# Editing a helical minibinder against an SRPBCC family protein

The target is an SRPBCC family protein from an Actinomycetes bacterium, possibly a single domain of it: MPPRPSYRTFVVERHIGAPRVVVWETLLDFLFEVAHGYTVPGDPPPHGPGAEIHFRLGQWDLVERTLTLEPPWRRVYEIVAGAPVKLYQATTALRDDGDECLFVWSYLADIHNDGSSDDFLERARAAITAAADMVVARVQ

The starting design is a 65-residue minibinder: RWRDRYREARRALEAALEDALREYYDSADGDPEDIDGLDEALNRRVARINRDFWDYFFRRDRDRR

The two are predicted to dock like this:
Amino acid sequence: MPPRPSYRTFVVERHIGAPRVVVWETLLDFLFEVAHGYTVPGDPPPHGPGAEIHFRLGQWDLVERTLTLEPPWRRVYEIVAGAPVKLYQATTALRDDGDECLFVWSYLADIHNDGSSDDFLERARAAITAAADMVVARVQ
Amino acid sequence: RWRDRYREARRALEAALEDALREYYDSADGDPEDIDGLDEALNRRVARINRDFWDYFFRRDRDRR
């Protein structure tokens, strides 16, 4: 029998003193750089849906896949392999605030009921927070 | 201000997820005939809560072209 659902969510929010199109382009450049390019390019290349990166987070070798790319405001991706979760789907999103914007990085995860997901999610929260701060720093 | 509305919407999302899980676990503890049906219903409810948050708050700018 499949394990029973157990959902968790997390969010990082940053106000950025730049237009969202600038932050959007910075985010995509950042992701491409930290991934050392995509192991599978997306359609449209490089960032579009189907793009995959492979990277290591702590003890986990992860594969992330872009599911949706809606310039200039939303990117949805999923960890498709390597994480000790049943589902991990994340969103980076931007909303205009005049000539500035709100930048949001969030995940929704369905976790294992035995506690095996907890260390991973702690690392993921730290990684998303650090990544968001790097994007903010690059824009300023 | 929309920043306050955003934070309210985020809290509402998190509360809705907690409510959905609590109601699900209460039903699952009752030894239901169709646990798979309850799981599917929860998964659909969670997906709808998540979609409504993103569509409502960020996609409101769809009228811009």

The site lies mostly on the target's β-strands. At one end, a proline-rich loop (Pro2, Pro3, Arg4, Pro5) leads into Tyr7, near Leu108. The middle presents small side chains such as Thr9, Val11, Thr91, Ala93, Val104 and Ser106. Toward the other end, Trp73 and Leu102 sit among the charged Glu13, Arg74, Arg95 and Asp97. The binder lays two helices across this surface and ends in a charged tail.

All structures and binding effects described here are computed by a model, not measured. Each variant is made from, and compared with, the best design so far, called the parent.

## L21Y

With L21Y, predicted affinity decreases sharply. In the parent, Leu21 on the binder's first helix rests against target Tyr7. The model cannot place the variant reliably, so its new contacts are unknown. Tyrosine is longer and more rigid than leucine and may not fit the available space. The edit is dropped.

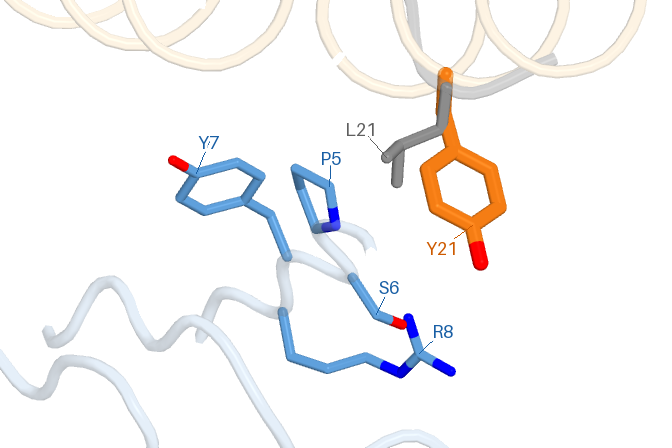
L21Y, with the variant laid onto the parent's pose, showing the old side chain in gray, the new one in orange, and target Pro5, Ser6, Tyr7 and Arg8 in blue. The close-ups each come from a single predicted structure, whose polar contacts are dashed; the text follows the consensus of the predictions, so the two can differ.

## W2L + D61L

The pair W2L + D61L is computed to be unfavorable and is not kept. Binder Trp2 lies against target Arg95, Asp97 and Leu102 and hydrogen-bonds to Asp97. In the binder's tail, Asp61 forms a salt bridge with target Arg20, though it also sits near the like-charged target Asp96. Leucine side chains can make neither polar bond, but the variant's pose is uncertain, and this result cannot separate the two edits.

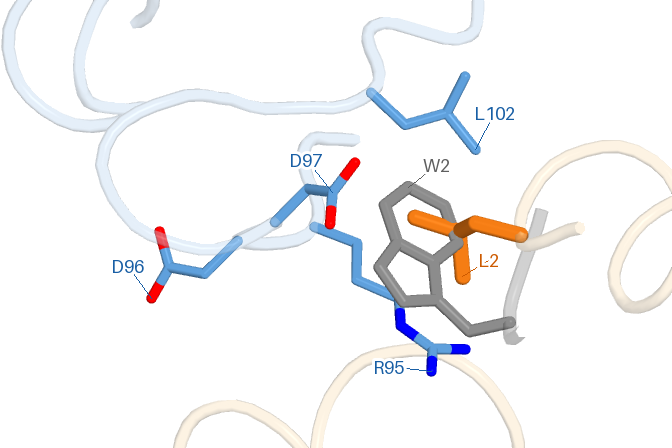
W2L beside target Arg95, Asp96, Asp97 and Leu102.

## F57M

F57M leaves predicted affinity about the same, so the parent stays. Binder Phe57, late in the second helix, leans on target Arg95 and also makes a backbone hydrogen bond to it. Methionine keeps that bond but loses the packing. Binder Asp61 also loses both its salt bridge to target Arg20 and its proximity to target Asp96, changes that may offset each other.

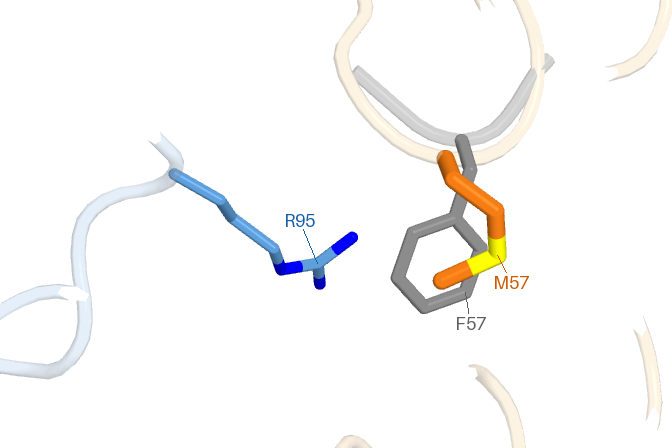
F57M with target Arg95.

## L17Q

The L17Q variant is expected to be a much weaker binder and is set aside. Leu17 in the binder's first helix only grazes target Leu108, and the variant has no dependable pose, so direct contacts do little to explain the loss. The leucine may help hold the two helices together, a job poorly suited to a polar amide.

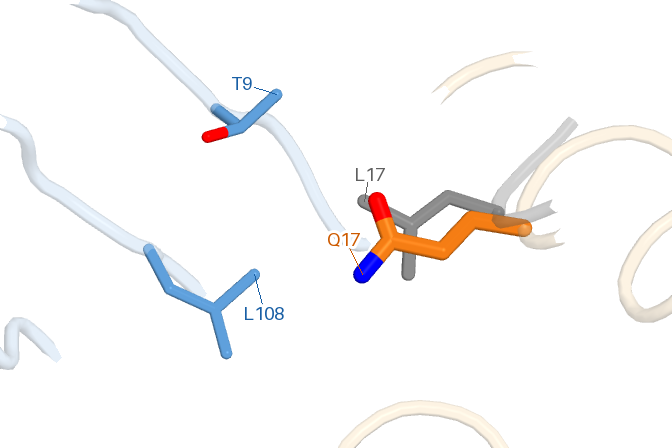
L17Q overlaid on the parent's pose, with target Thr9 and Leu108.

## L42Y

The modelled interaction gets far weaker with L42Y. Binder Leu42, in the second helix, nestles against the rings of target Pro5 and Tyr7, a natural setting for an aliphatic side chain. A bulky phenol could crowd this spot, although the model offers no trustworthy arrangement to confirm it. Leucine stays.

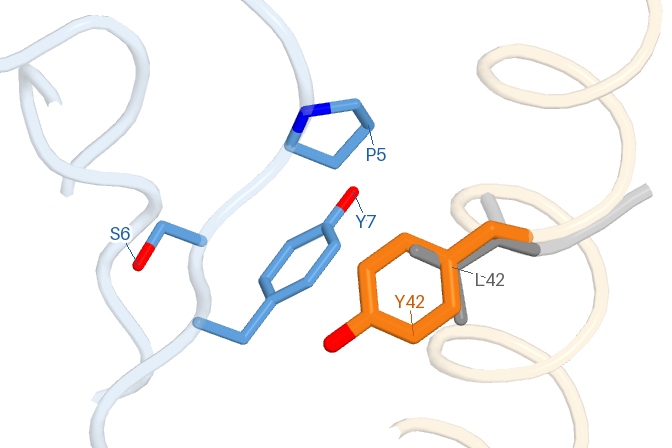
L42Y superimposed on the parent's pose, near target Pro5, Ser6 and Tyr7.

## L42M

L42M makes the design less likely to bind, by the model, and is also dropped. Methionine is hydrophobic and flexible, which may be why it costs less than tyrosine, but its placement is again uncertain. Together, the two variants suggest that target Pro5 and Tyr7 favor leucine's compact, branched shape over hydrophobicity alone.

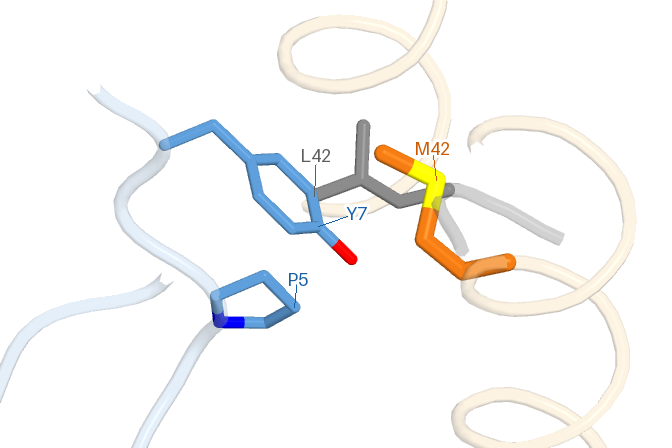
L42M next to target Pro5 and Tyr7.

## R7K + R10F

Predicted affinity decreases greatly with R7K + R10F, and neither edit is kept. In the binder's first helix, Arg7 has no persistent target contact, while Arg10 hydrogen-bonds to target Thr9 and Ser106 and lies along target Val11. Phenylalanine cannot make those bonds, so R10F is the likelier cause. However, the edits are not tested apart, and the variant's contacts are unresolved.

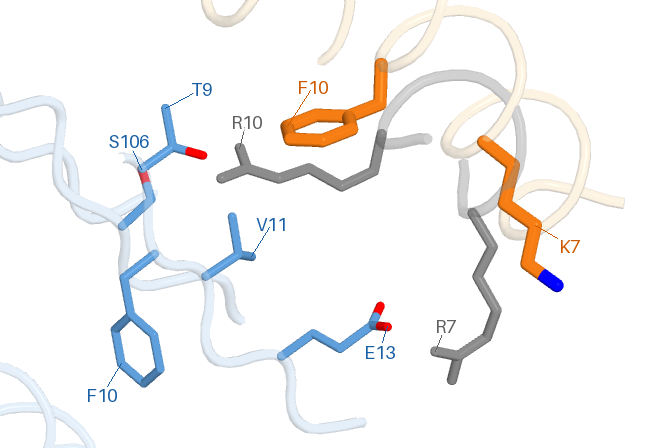
R7K + R10F with target Thr9, Phe10, Val11, Glu13 and Ser106.

## F57L

F57L is computed to be strongly unfavorable, so phenylalanine remains. The parent's Phe57 meets target Arg95 through packing and a backbone hydrogen bond, whereas the variant cannot be positioned with confidence. Since methionine is tolerated here, losing the aromatic ring is not a sufficient explanation. Leucine's branched end may fit poorly where a flat ring or a flexible chain can be accommodated.

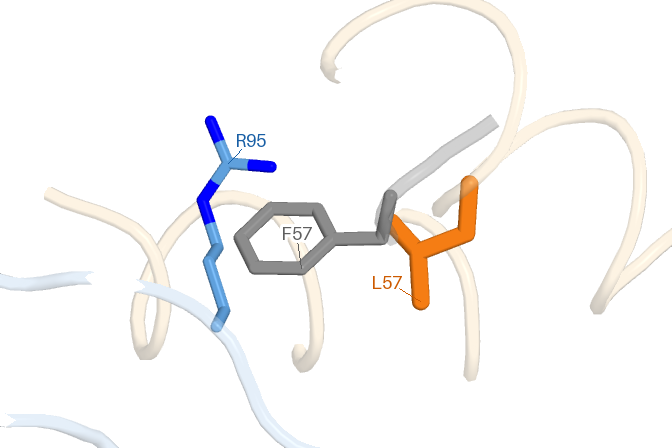
F57L beside target Arg95.

## D29L + D39N

With D29L + D39N, the modelled interaction gets weaker, and the parent is unchanged. Binder Asp29, at the end of the first helix, pairs with target Arg4, while binder Asp39 in the second helix touches target Pro5. Replacing a salt-bridging carboxylate with leucine is a plausible cost. The variant's geometry is unreliable, though, and this pair alone cannot show which edit is responsible.

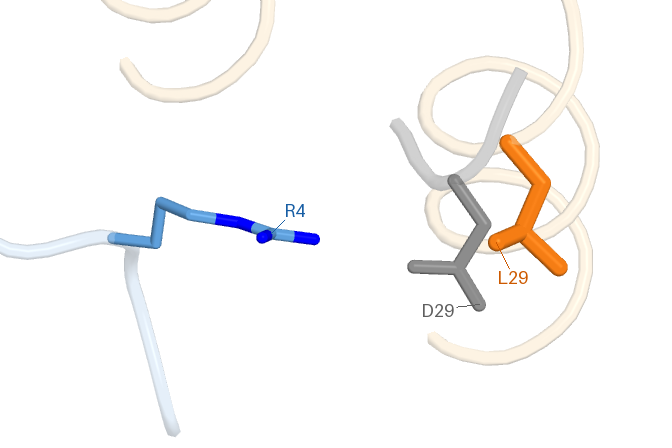
D29L laid onto the parent's pose, with target Arg4.

## A28L

A28L yields what is expected to be a weaker binder and is not carried forward. Binder Ala28, late in the first helix, just brushes target Arg4. No clear binding mode emerges for the variant. A larger nonpolar group may get in the way of that arginine, which already meets binder Tyr24, Tyr25 and Asp29.

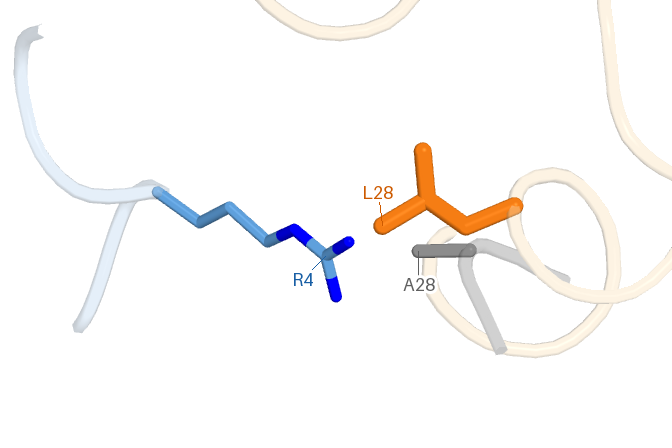
A28L near target Arg4.

## D39N

With D39N alone, predicted affinity increases, and this variant becomes the parent. Binder Asn39 sits against target Pro5 as the aspartate did, and binder Ile35 gains contact with target Pro2. A neutral amide may suit this proline-rich loop better than a carboxylate, which is costly to shield from water.

Elsewhere, binder Asp61 is no longer close to target Asp96, and binder Asp29 loses its salt bridge to target Arg4. The result points to D29L as the harmful part of the earlier pair, though probably not just through that bridge, which is absent here too.

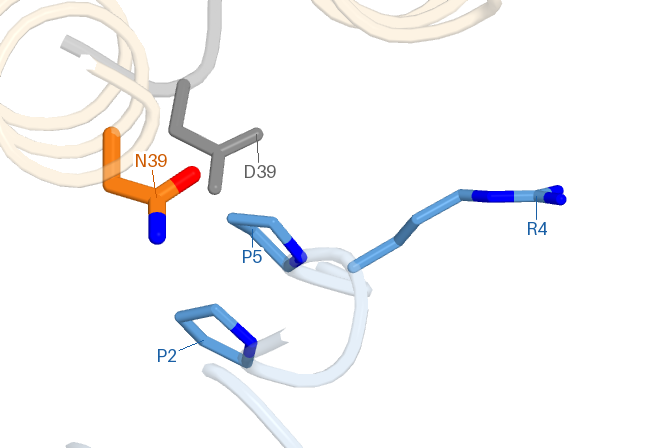
D39N with target Pro2, Arg4 and Pro5.

## A47R

A47R is computed to be unfavorable against the new parent and is dropped. Neither alanine nor arginine at this position in the binder's second helix makes a lasting target contact. Binder Leu21 loses touch with target Tyr7, which suggests an indirect shift, but the contacts give no clear explanation.

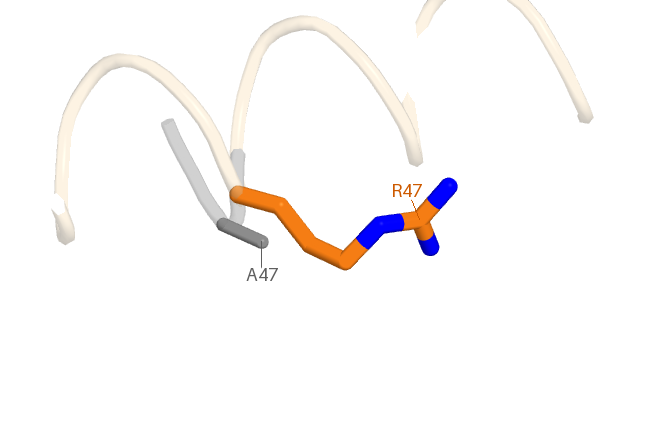
A47R, with no target residue close enough to be drawn.

## V46I + R60Y

By the model, the V46I + R60Y variant is far less likely to bind, and neither edit is retained. Binder Val46 in the second helix fits against target Tyr7 and Leu108, and binder Arg60 in the tail lies against target Trp73. An extra carbon might overfill the first spot, or a rigid ring might disturb the second. With both changed and no reliable pose, the cause stays open.

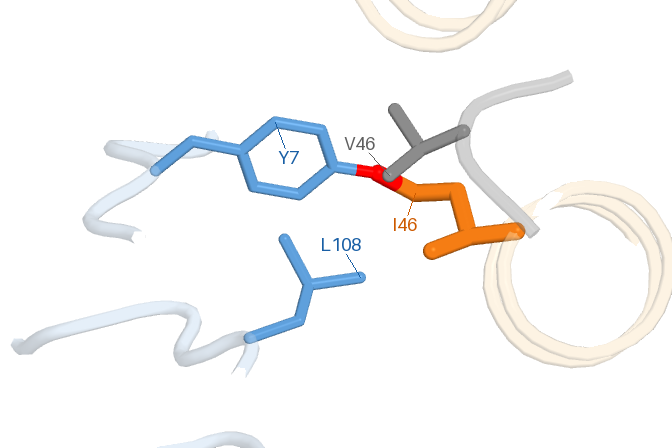
V46I beside target Tyr7 and Leu108.

## R64D

Predicted affinity decreases with R64D, so arginine stays. Position 64 is near the tip of the binder's tail, and neither residue there engages the target consistently. The charge reversal could act at a distance or alter the tail's conformation, but the contacts do not account for the result.

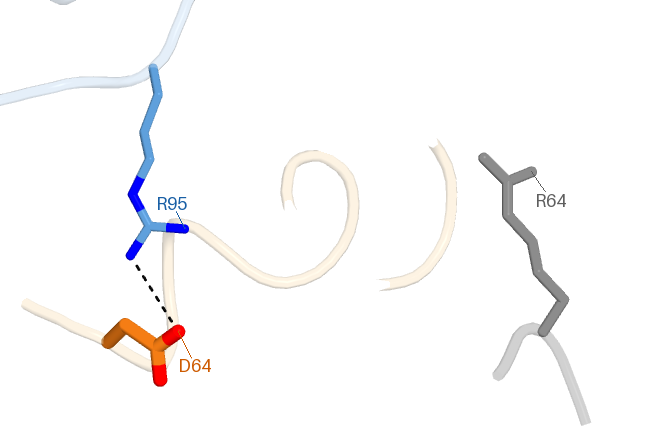
R64D, with the parent laid onto the variant's pose and target Arg95 drawn.

## W2L

The modelled interaction gets stronger with W2L, which joins D39N in the parent. Before the edit, binder Trp2 contacts target Arg95 and Leu102 but no longer has the starting design's hydrogen bond to target Asp97. Leucine touches all three. Nearby, binder Arg3 gains a salt bridge to target Glu13, while binder Tyr6 trades its hydrogen bond with that glutamate for contact with target Val11.

The smaller side chain may let the start of the helix settle better on the strands. This also casts suspicion on D61L in the earlier pair, although that variant has a different parent.

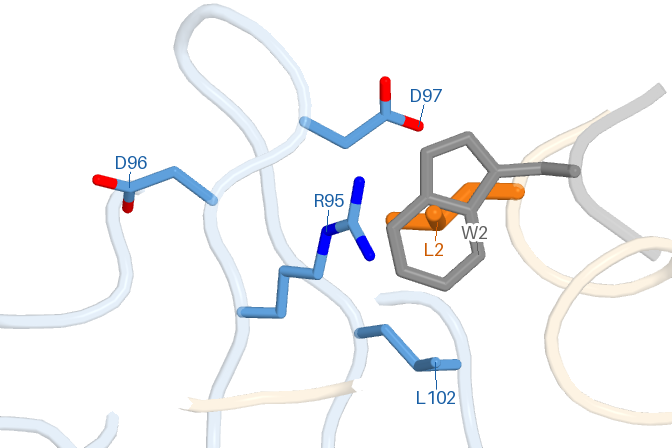
W2L among target Arg95, Asp96, Asp97 and Leu102.

## L21T + W54H

L21T + W54H is computed to be favorable, and both edits are carried forward. Binder Thr21 gives up leucine's contact with target Tyr7. In the binder's second helix, Trp54 spans target Thr91, Ala93, Val104 and Ser106, whereas histidine reaches only Thr91. Binder Arg10 also loses its hydrogen bonds to target Thr9 and Ser106.

These losses do not explain the gain. Smaller side chains might allow the helices to seat more comfortably, but neither edit can be credited alone.

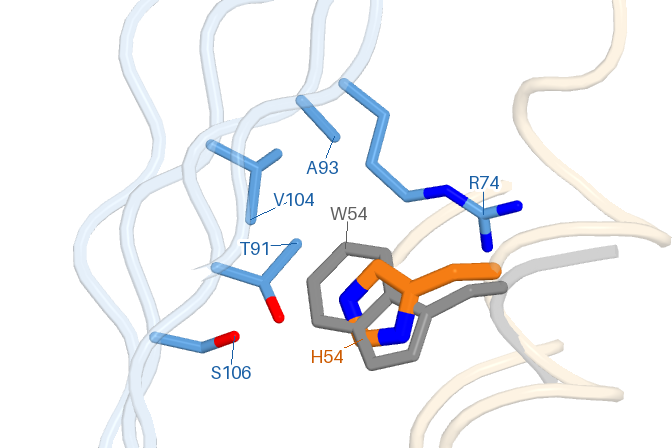
W54H with target Arg74, Thr91, Ala93, Val104 and Ser106.

## N50Y

The N50Y variant is expected to be a weaker binder and is not kept. Binder Asn50, midway along the second helix, touches only target Leu108. Tyrosine reaches target Ser106, Tyr107 and Leu108, hydrogen-bonding to Ser106 and the Tyr107 backbone. Binder Arg10 also regains its bond to target Ser106, and binder Phe58 meets target Leu102. The added contacts do not explain the decline, but fitting the large ring may carry a cost that outweighs them.

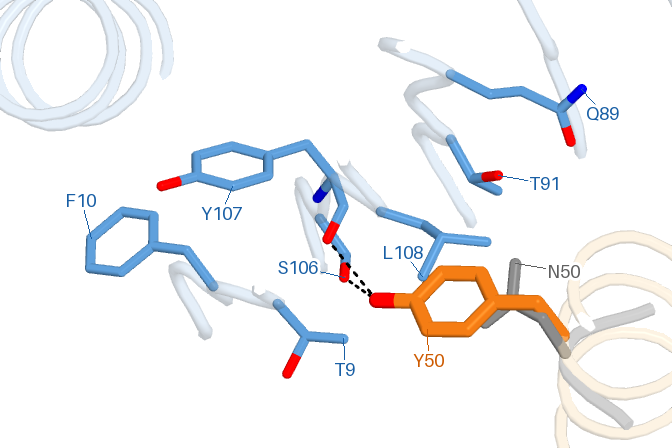
N50Y amid target residues including Thr91, Ser106, Tyr107 and Leu108.

## The final design: W2L + L21T + D39N + W54H

The best design overall is: RLRDRYREARRALEAALEDATREYYDSADGDPEDIDGLNEALNRRVARINRDFHDYFFRRDRDRR

Its predicted affinity is far higher than the starting design's, and its interface is modelled with confidence. In this structure, binder Asn39 hydrogen-bonds to the backbone of target Pro3, and the salt bridge from binder Asp29 to target Arg4 is present again.

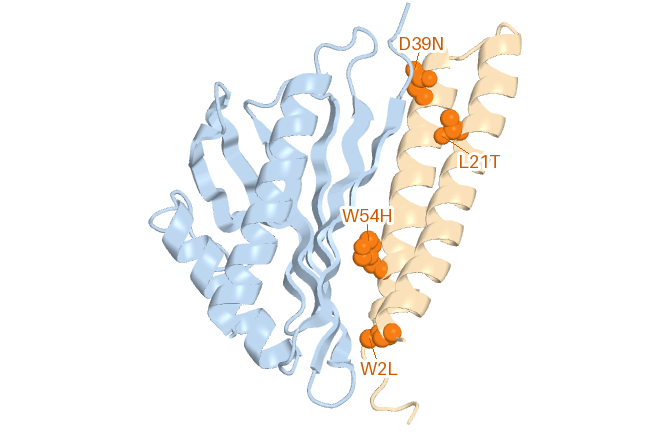
The whole final complex, with the target in pale blue, the binder in pale orange and the side chains that differ from the start as orange spheres.

## What this target wants from a binder

Around the target's proline-rich loop, Tyr7 and Leu108, the predictions favor compact, uncharged binder side chains: asparagine over aspartate at 39, and leucine over methionine or tyrosine at 42. Binder Tyr24, Ile35, Asn43 and Val46 complete this patch, though none is tested alone. Binder Leu17 appears important despite its slight contact.

At the other end, the predictions favor leucine at binder position 2 and phenylalanine or methionine at 57, both beside target Arg95. The binder's unedited aromatics, Tyr6 and Phe58, cover the strands around target Val104. Complementary charges border them, with binder Arg3 and Arg7 pairing with target Glu13, and binder Asp55 with target Arg74. In between, the model prefers binder Thr21 and His54, as a pair, to the larger originals.

The predictions argue against tyrosine at binder positions 21, 42 and 50, leucine at 28, 29 and 57, glutamine at 17, arginine at 47 and aspartate at 64. They also disfavor R7K + R10F and V46I + R60Y as pairs, and possibly D61L. Overall, they favor modestly sized side chains that fit this surface over larger ones, even when the larger ones make more contacts.